Design review of a minibinder against a winged helix-turn-helix protein

The target was a winged helix-turn-helix domain-containing protein from Halomonadaceae, possibly a single domain of it. Its site combined an arginine-rich helical surface, a small hydrophobic patch and the neighboring loops.

Target sequence: VATLDGTVLELPRRELRLLEGLLLHAGNIAPREMLEGRVFSFGDVGSNALEVYVSRLRKRLQGSCLRIRTFRGLGYRLEEVPG

Starting binder, 94 residues: PSLNEAFRILVEIVRRDEDGWDEAGDIFYDFLEDLENGEGEEAEEESEADREFRRALRNYMRNWRREMRRDPRRARRRFRAFMDDLIEDVEELQ

Backbone model:
Amino acid sequence: VATLDGTVLELPRRELRLLEGLLLHAGNIAPREMLEGRVFSFGDVGSNALEVYVSRLRKRLQGSCLRIRTFRGLGYRLEEVPG
Amino acid sequence: PSLNEAFRILVEIVRRDEDGWDEAGDIFYDFLEDLENGEGEEAEEESEADREFRRALRNYMRNWRREMRRDPRRARRRFRAFMDDLIEDVEELQ
Repeated sequence: VATLDGTVLELPRRELRLLEGLLLHAGNIAPREMLEGRVFSFGDVGSNALEVYVSRLRKRLQGSCLRIRTFRGLGYRLEEVPG
Repeated sequence: PSLNEAFRILVEIVRRDEDGWDEAGDIFYDFLEDLENGEGEEAEEESEADREFRRALRNYMRNWRREMRRDPRRARRRFRAFMDDLIEDVEELQ
């Protein structure tokens, strides 16, 4: 169970796996291929499915102290929101 | 209709008509384009995250349509798994 900003985040299994992968690389770019393997358990869902799940997780993080930044061609990074 | 409502309708079509996969994919792709044109009031208050989600989903559907031409069996299996997972996740939180 994940909590953020003192609020319990009830995330579906795959969004939780995505967040866990991003947290493992906190401060660094989490490689795309690593995230895909973690979220989809060896890629049975098609090549662009990761972007859909990243966008879903972004929406869940709106208003929190965290955001996800895209590094095209490389992957994603979980960052703290300054404001 | 909302994105969730359109998505559920699409799943129903695909479940009931095994020969309707090509058509269902095209219908959903066209629906996503209509949402990007912003005629609904939901589009006026859409956040950047919501817009990114629609764009990502559109790109997925575009690639899926390409894969349907090359390997229809695998494309159908992948699409069903993707949609089942996505719907299951949405319903889990509602």

All structures and outcomes here were predicted computationally, and none has been tested by experiment.

The binder engaged through its third and fourth helices. Its Phe53, Ala56, Leu57 and Phe82 gathered around target Val52, while its Tyr60 and Arg78 lay along the target loop around Val45. Binder Asp89 hydrogen-bonded to target Tyr53, and binder Leu93 rested on target Glu10 and Pro12. Each candidate was made from and compared with the template, the best design up to that point.

Asp85Leu, in the fourth helix, increased predicted affinity. The aspartate had formed a salt bridge with target Arg14. Leucine gave that up but still lay against the arginine, and a backbone hydrogen bond to target Tyr53 appeared, while binder Leu57 lost touch with target Val52. Nonpolar packing may have been worth more here than the charge pair. This candidate became the template.

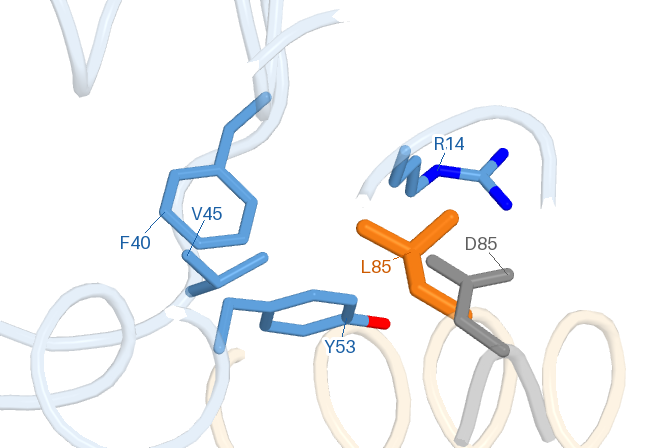
Asp85Leu beside target Arg14, Phe40, Val45 and Tyr53, with the old side chain gray, the new one orange and target residues blue. These views use one predicted model apiece and draw its polar contacts as dashes; the description keeps to bonds found in a majority of the models.

Glu12Asp + Gly25Ala + Glu52Asp was predicted to strengthen binding, and all three mutations were kept. Only binder position 52 steadily touched the target, and the shorter aspartate preserved the salt bridge to target Arg58 while shedding the packing against it and Ser55. Alanine favors helices more than glycine does and may have steadied the binder's second helix, but no mutation could be credited individually.

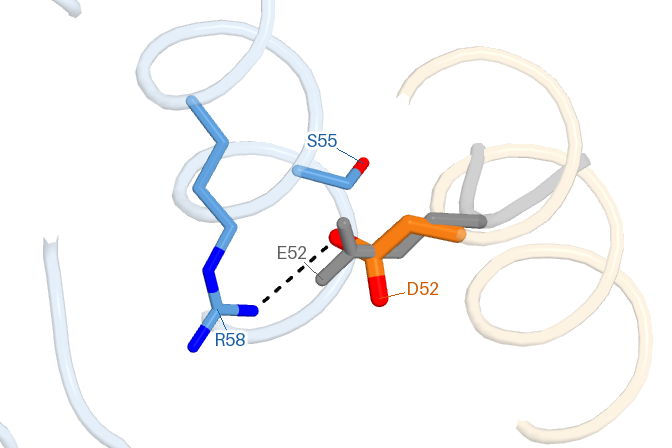
Glu52Asp beside target Ser55 and Arg58.

With Ala56Trp + Glu92Trp, predicted affinity decreased sharply, and the binder could no longer be placed reliably. Its Ala56 had sat against target Glu51 and Val52, and its Glu92 had hydrogen-bonded to the backbone of target Arg13. Tryptophan may have been too bulky for the first site, and it could not accept a hydrogen bond as glutamate could at the second.

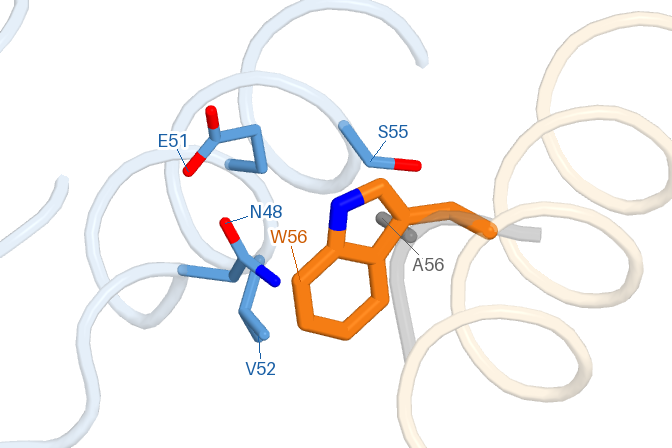
Ala56Trp among target Asn48, Glu51, Val52 and Ser55.

Leu86Tyr + Glu88Tyr was predicted to weaken binding. At binder position 86, tyrosine stayed against target Arg56 and exchanged packing on target Tyr53 for a backbone hydrogen bond. At 88, salt bridges to target Arg13 and Arg14 gave way to a glancing contact with Arg14. Binder Leu85 also left target Phe40. The lost charge pairs were a plausible cause, though the mutations were not separated.

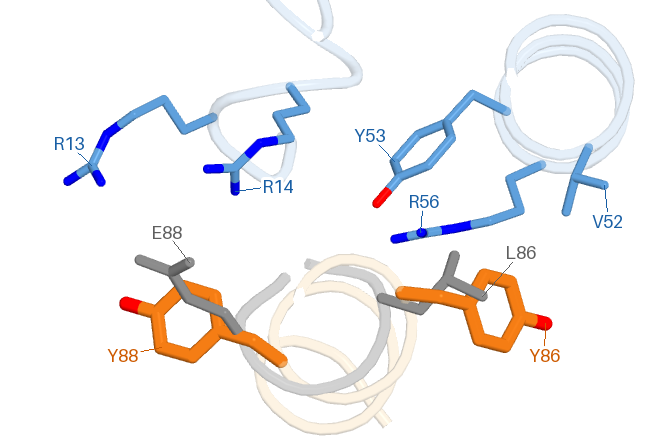
Leu86Tyr + Glu88Tyr with target Arg13, Arg14, Val52, Tyr53 and Arg56.

Ala56Leu, in the third helix, caused a large decrease in predicted affinity. Alanine had touched both Glu51 and Val52 of the target, whereas leucine reached only Glu51. A new backbone hydrogen bond between binder Phe53 and target Ser55 did not compensate. That a larger residue made less contact suggested that the helices needed a small side chain here to approach closely.

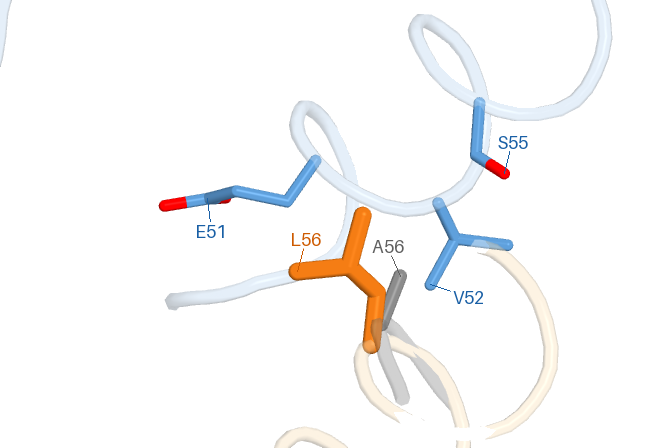
Ala56Leu facing target Glu51, Val52 and Ser55.

Val90Ile was predicted to strengthen binding and entered the template. Both side chains only grazed target Arg56, so the direct contact did not explain the gain. Nearby, binder Leu86 acquired a backbone hydrogen bond to target Tyr53, and binder Leu93 reached target Leu11. The extra carbon may have adjusted how the fourth helix was seated.

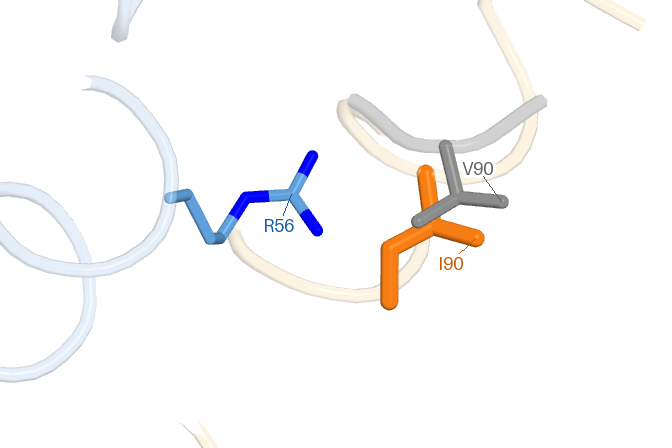
Val90Ile near target Arg56.

For Glu88Val, predicted affinity decreased. The glutamate had paired with target Arg13 and Arg14, and valine made no lasting contact in its place. Elsewhere, binder Asn63 met target Ser47 and binder Leu86 left target Arg56. As a single mutation, this supported the value of an acid opposite the two arginines.

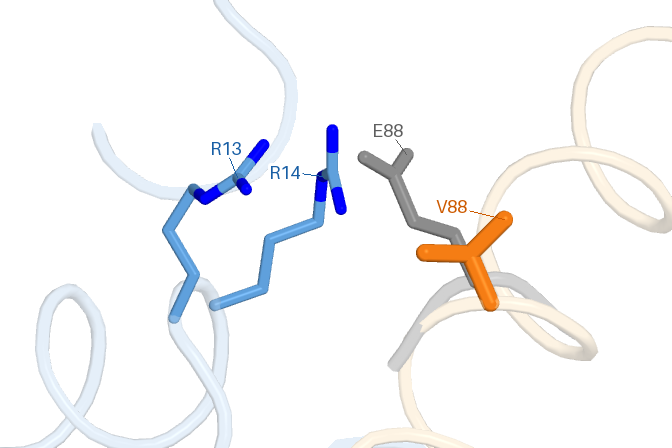
Glu88Val opposite target Arg13 and Arg14.

Tyr60Arg + Asp89Phe + Leu93Lys was predicted to weaken binding greatly, leaving no dependable model of the complex. Binder Tyr60 had hydrogen-bonded to the backbone of target Val45, binder Asp89 had bonded with target Arg14 and Tyr53, and binder Leu93 had covered the target loop from Glu10 to Pro12. All three sites changed chemistry at once, and the binder became more positive opposite a basic surface. Any of these changes could have contributed.

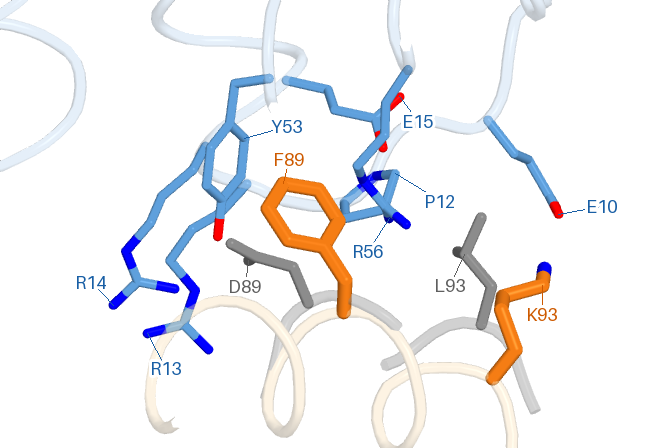
Asp89Phe + Leu93Lys laid onto the template's pose, near target Glu10, Pro12, Arg14 and Tyr53.

Predicted affinity decreased steeply with Arg78Phe + Leu86Val + Asp89Glu. Phenylalanine kept the arginine's loop packing but lost its salt bridge to target Asp44, and valine scarcely reached target Tyr53 and Arg56. The longer acid at binder position 89 retained the hydrogen bond to target Tyr53, but traded target Arg14 for Arg56 and approached the negative charge of target Glu15. Lost pairing, thinner packing and repulsion were all possible costs.

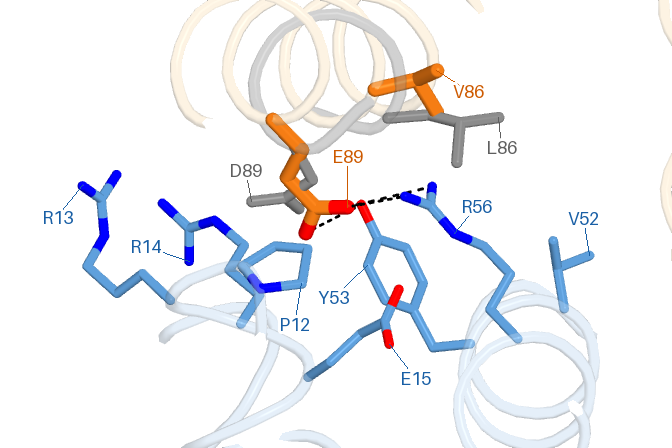
Leu86Val + Asp89Glu among target Pro12, Arg14, Glu15, Tyr53 and Arg56.

Phe82Lys was predicted to weaken binding severely, and no trustworthy bound arrangement emerged. The phenylalanine ring had covered the hydrophobic patch formed by target Val45, Ala49, Val52 and Tyr53. Lysine probably lacked the breadth to fill that space, and burying its charge there would have meant shedding water without gaining a partner.

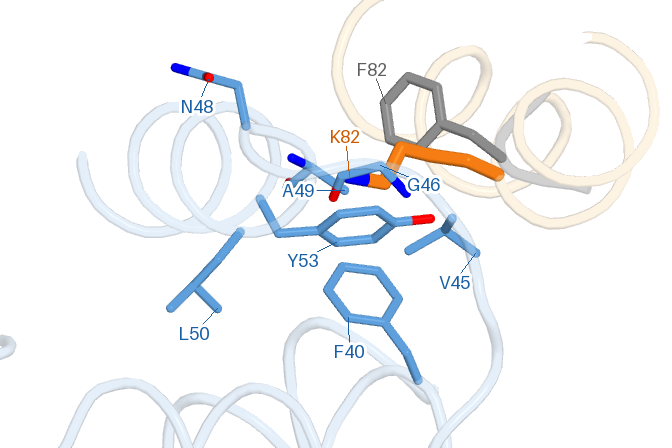
Phe82Lys laid onto the template's pose, among target Phe40, Val45, Ala49 and Tyr53.

Phe53Gln + Leu85Met + Leu86Glu greatly decreased predicted affinity and left the binder's placement uncertain. Binder Phe53 had leaned on target Val52 and Arg56, binder Leu85 on target Arg14, and binder Leu86 on target Tyr53 and Arg56. Making two of these side chains polar probably eroded the hydrophobic center of the interface, although methionine's share remained unknown.

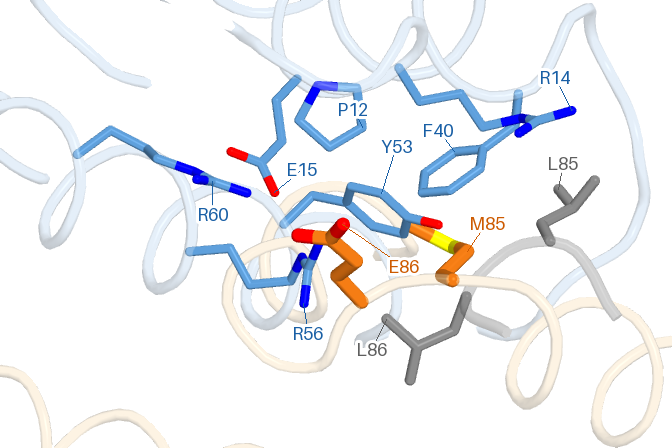
Leu85Met + Leu86Glu laid onto the template's pose, near target Arg14, Phe40, Tyr53 and Arg56.

Arg74Lys left predicted affinity essentially unchanged, and the template kept its arginine. Either residue only brushed target Asp44, and the one contact lost was between binder Arg78 and target Val45. This peripheral position seemed to tolerate a swap that preserved its charge.

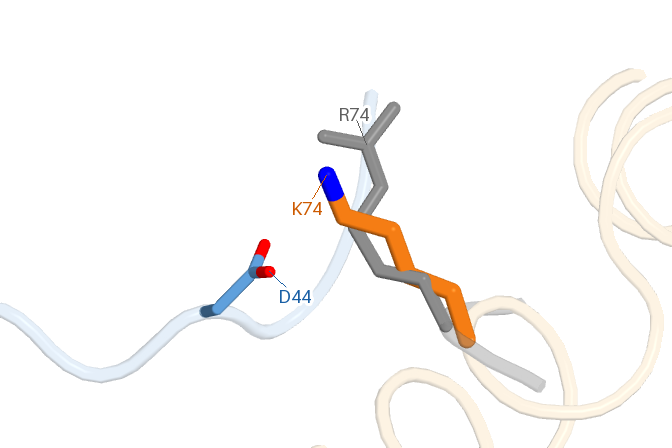
Arg74Lys near target Asp44.

Ala49Gly + Leu93Arg was predicted to weaken binding. Glycine lost the alanine's contact with target Lys59 and hardly reached target Gln62, while arginine abandoned the leucine's place on target Glu10, Leu11 and Pro12. Binder Leu86 did gain contact with target Val52, but reduced packing at both ends of the site apparently mattered more.

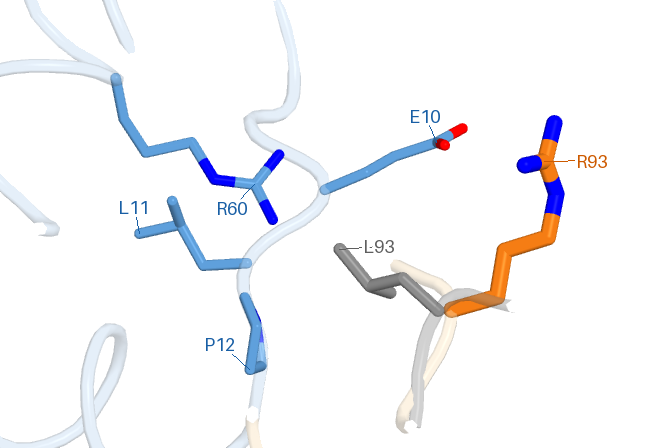
Leu93Arg with target Glu10, Leu11, Pro12 and Arg60.

With Ala49Glu + Phe53Ile, predicted affinity increased, and the pair was carried forward. Glutamate extended the contact at binder position 49 from target Lys59 to Gln62 as well. Isoleucine left target Val52, stayed on Arg56 and added Ser55 and Lys59. Binder Leu57 and Leu86 now met target Val52, and binder Glu36 formed a salt bridge with target Arg56. In exchange, binder Leu86 left that arginine and binder Asn63 lost its hydrogen bond to target Asn48. The gain may have come from this wider repacking and could not be assigned to either mutation.

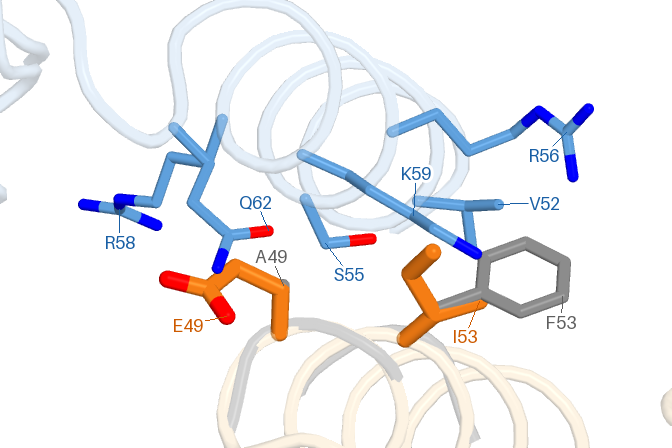
Ala49Glu + Phe53Ile along target Val52, Ser55, Arg56, Lys59 and Gln62.

Leu85Glu + Glu88Asn was predicted to weaken binding drastically, with no convincing docked structure. In this template, binder Leu85 lay against target Arg14, Phe40 and Val45, and binder Glu88 paired with target Arg13 and Arg14. The candidate put a charge in a partly nonpolar site and removed one from a basic site. Both were likely costs, given the earlier single mutations at these positions.

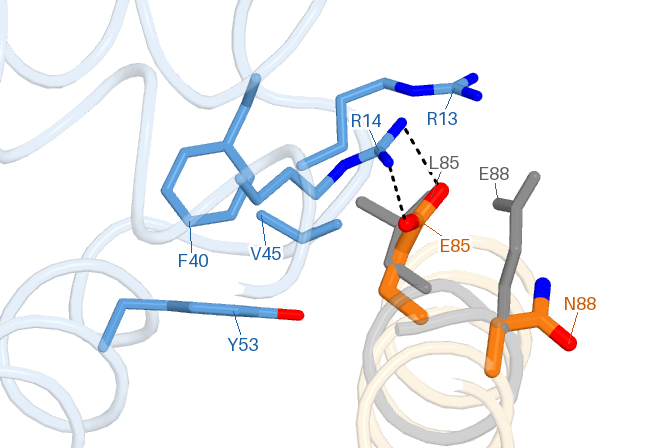
Leu85Glu + Glu88Asn beside target Arg13, Arg14, Phe40, Val45 and Tyr53.

Ile53Met + Arg78Glu + Glu88Asn brought a large decrease in predicted affinity. Methionine lost the isoleucine's contact with target Lys59, glutamate turned the salt bridge with target Asp44 into a meeting of like charges, and asparagine only skimmed target Arg13 and Arg14. New hydrogen bonding between binder Asp52 and target Ser55 did not offset what was probably, in large part, a loss of charge complementarity.

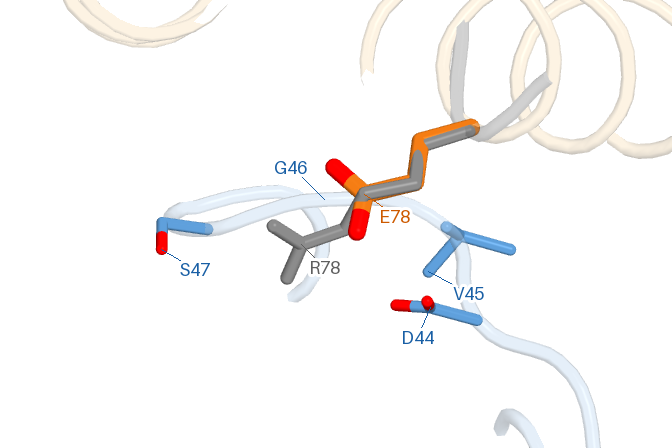
Arg78Glu beside target Asp44, Val45, Gly46 and Ser47.

Arg78His + Asp89Glu + Leu93Lys was predicted to weaken binding substantially. Histidine replaced the salt bridge to target Asp44 with a hydrogen bond. Binder Glu89 again left target Arg14 for Arg56 and came close to target Glu15, while binder Glu36 lost its own pairing with Arg56. Lysine gave up the leucine's loop packing and sat near target Arg60. The candidate thus had possible repulsion at both positions 89 and 93 of the binder.

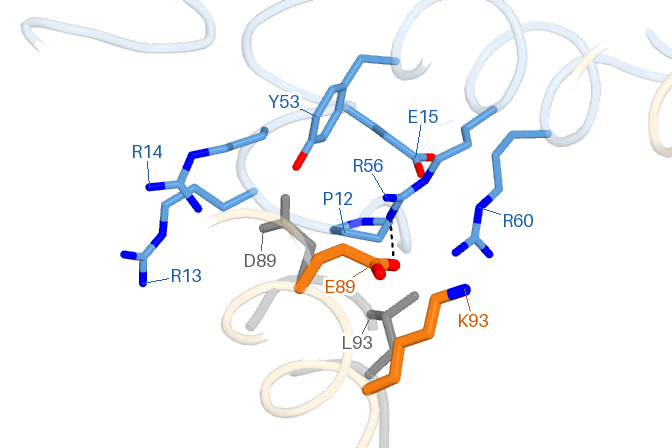
Asp89Glu + Leu93Lys with target Pro12, Arg14, Glu15, Arg56 and Arg60.

Arg78His on its own decreased predicted affinity. Histidine still lay along target Asp44, Val45 and Gly46, but its hydrogen bond to Asp44 seemed a poor substitute for the salt bridge, and binder Arg74 also lost its pairing with that aspartate. Histidine is shorter than arginine and mostly uncharged at neutral pH. The decrease was smaller than for the preceding candidate, implying that Asp89Glu, Leu93Lys or both had added a cost.

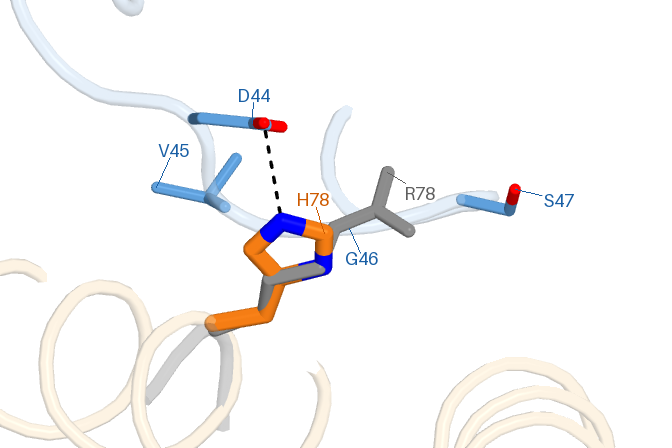
Arg78His beside target Asp44, Val45, Gly46 and Ser47.

For Ala56Arg + Ala81Ile + Leu86Phe, predicted affinity decreased sharply, and the binder's position became unreliable. Its Ala56 had sat against target Val52, its Ala81 at the fringe of target Asp44 and Val45, and its Leu86 on target Val52 and Tyr53. Every mutation added bulk. Crowding at position 56 would fit the Ala56Leu result, but the other two could also have contributed.

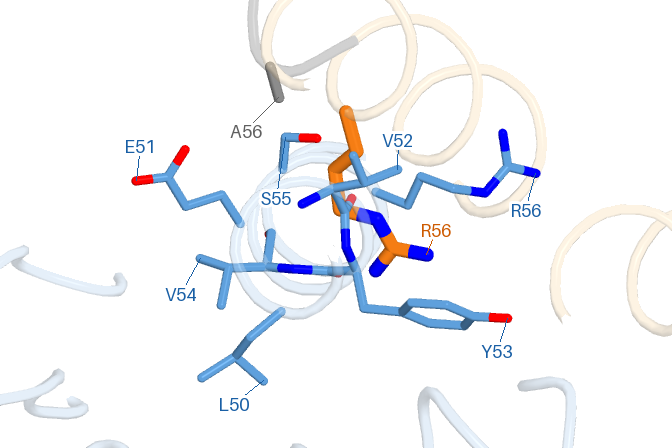
Ala56Arg laid onto the template's pose, near target Glu51, Val52 and Ser55.

The best design overall carried Glu12Asp + Gly25Ala + Ala49Glu + Glu52Asp + Phe53Ile + Asp85Leu + Val90Ile. Its predicted affinity was far higher than that of the starting binder, and its interface was modelled with confidence.

Final sequence: PSLNEAFRILVDIVRRDEDGWDEAADIFYDFLEDLENGEGEEAEEESEEDRDIRRALRNYMRNWRREMRRDPRRARRRFRAFMDLLIEDIEELQ

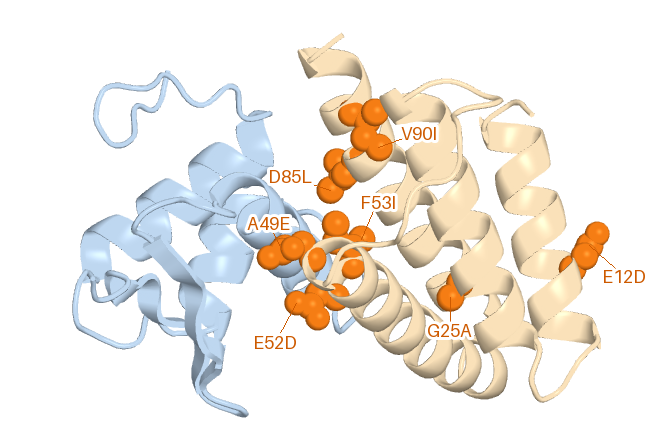
The whole final complex, with the target pale blue, the binder pale orange and the side chains that differ from the start as orange spheres.

The predictions favored a closely fitted hydrophobic center. Binder Phe82 supplied an aromatic ring for target Val45, Ala49, Val52 and Tyr53, flanked by binder leucines at 85 and 86, while position 56 did best as a small alanine against target Val52. Single mutations supported the choices at 56, 82 and 85. The evidence for binder Leu86, for Ile53 along the target helix, and for Tyr60 and Leu93 on the target loops came only from combined mutations. Isoleucine was preferred to valine at binder position 90.

Around that center, the predictions favored matched charges: binder Arg78 opposite target Asp44, binder Glu88 opposite target Arg13 and Arg14, and, less certainly, a short aspartate at 89 to reach target Arg14 and Tyr53 while staying clear of Glu15. On the binder, they argued against bulk at 56, lysine at 82, an acid at 85, and loss of the charge at 78 or 88, and more tentatively against a longer acid at 89 or a basic residue at 93.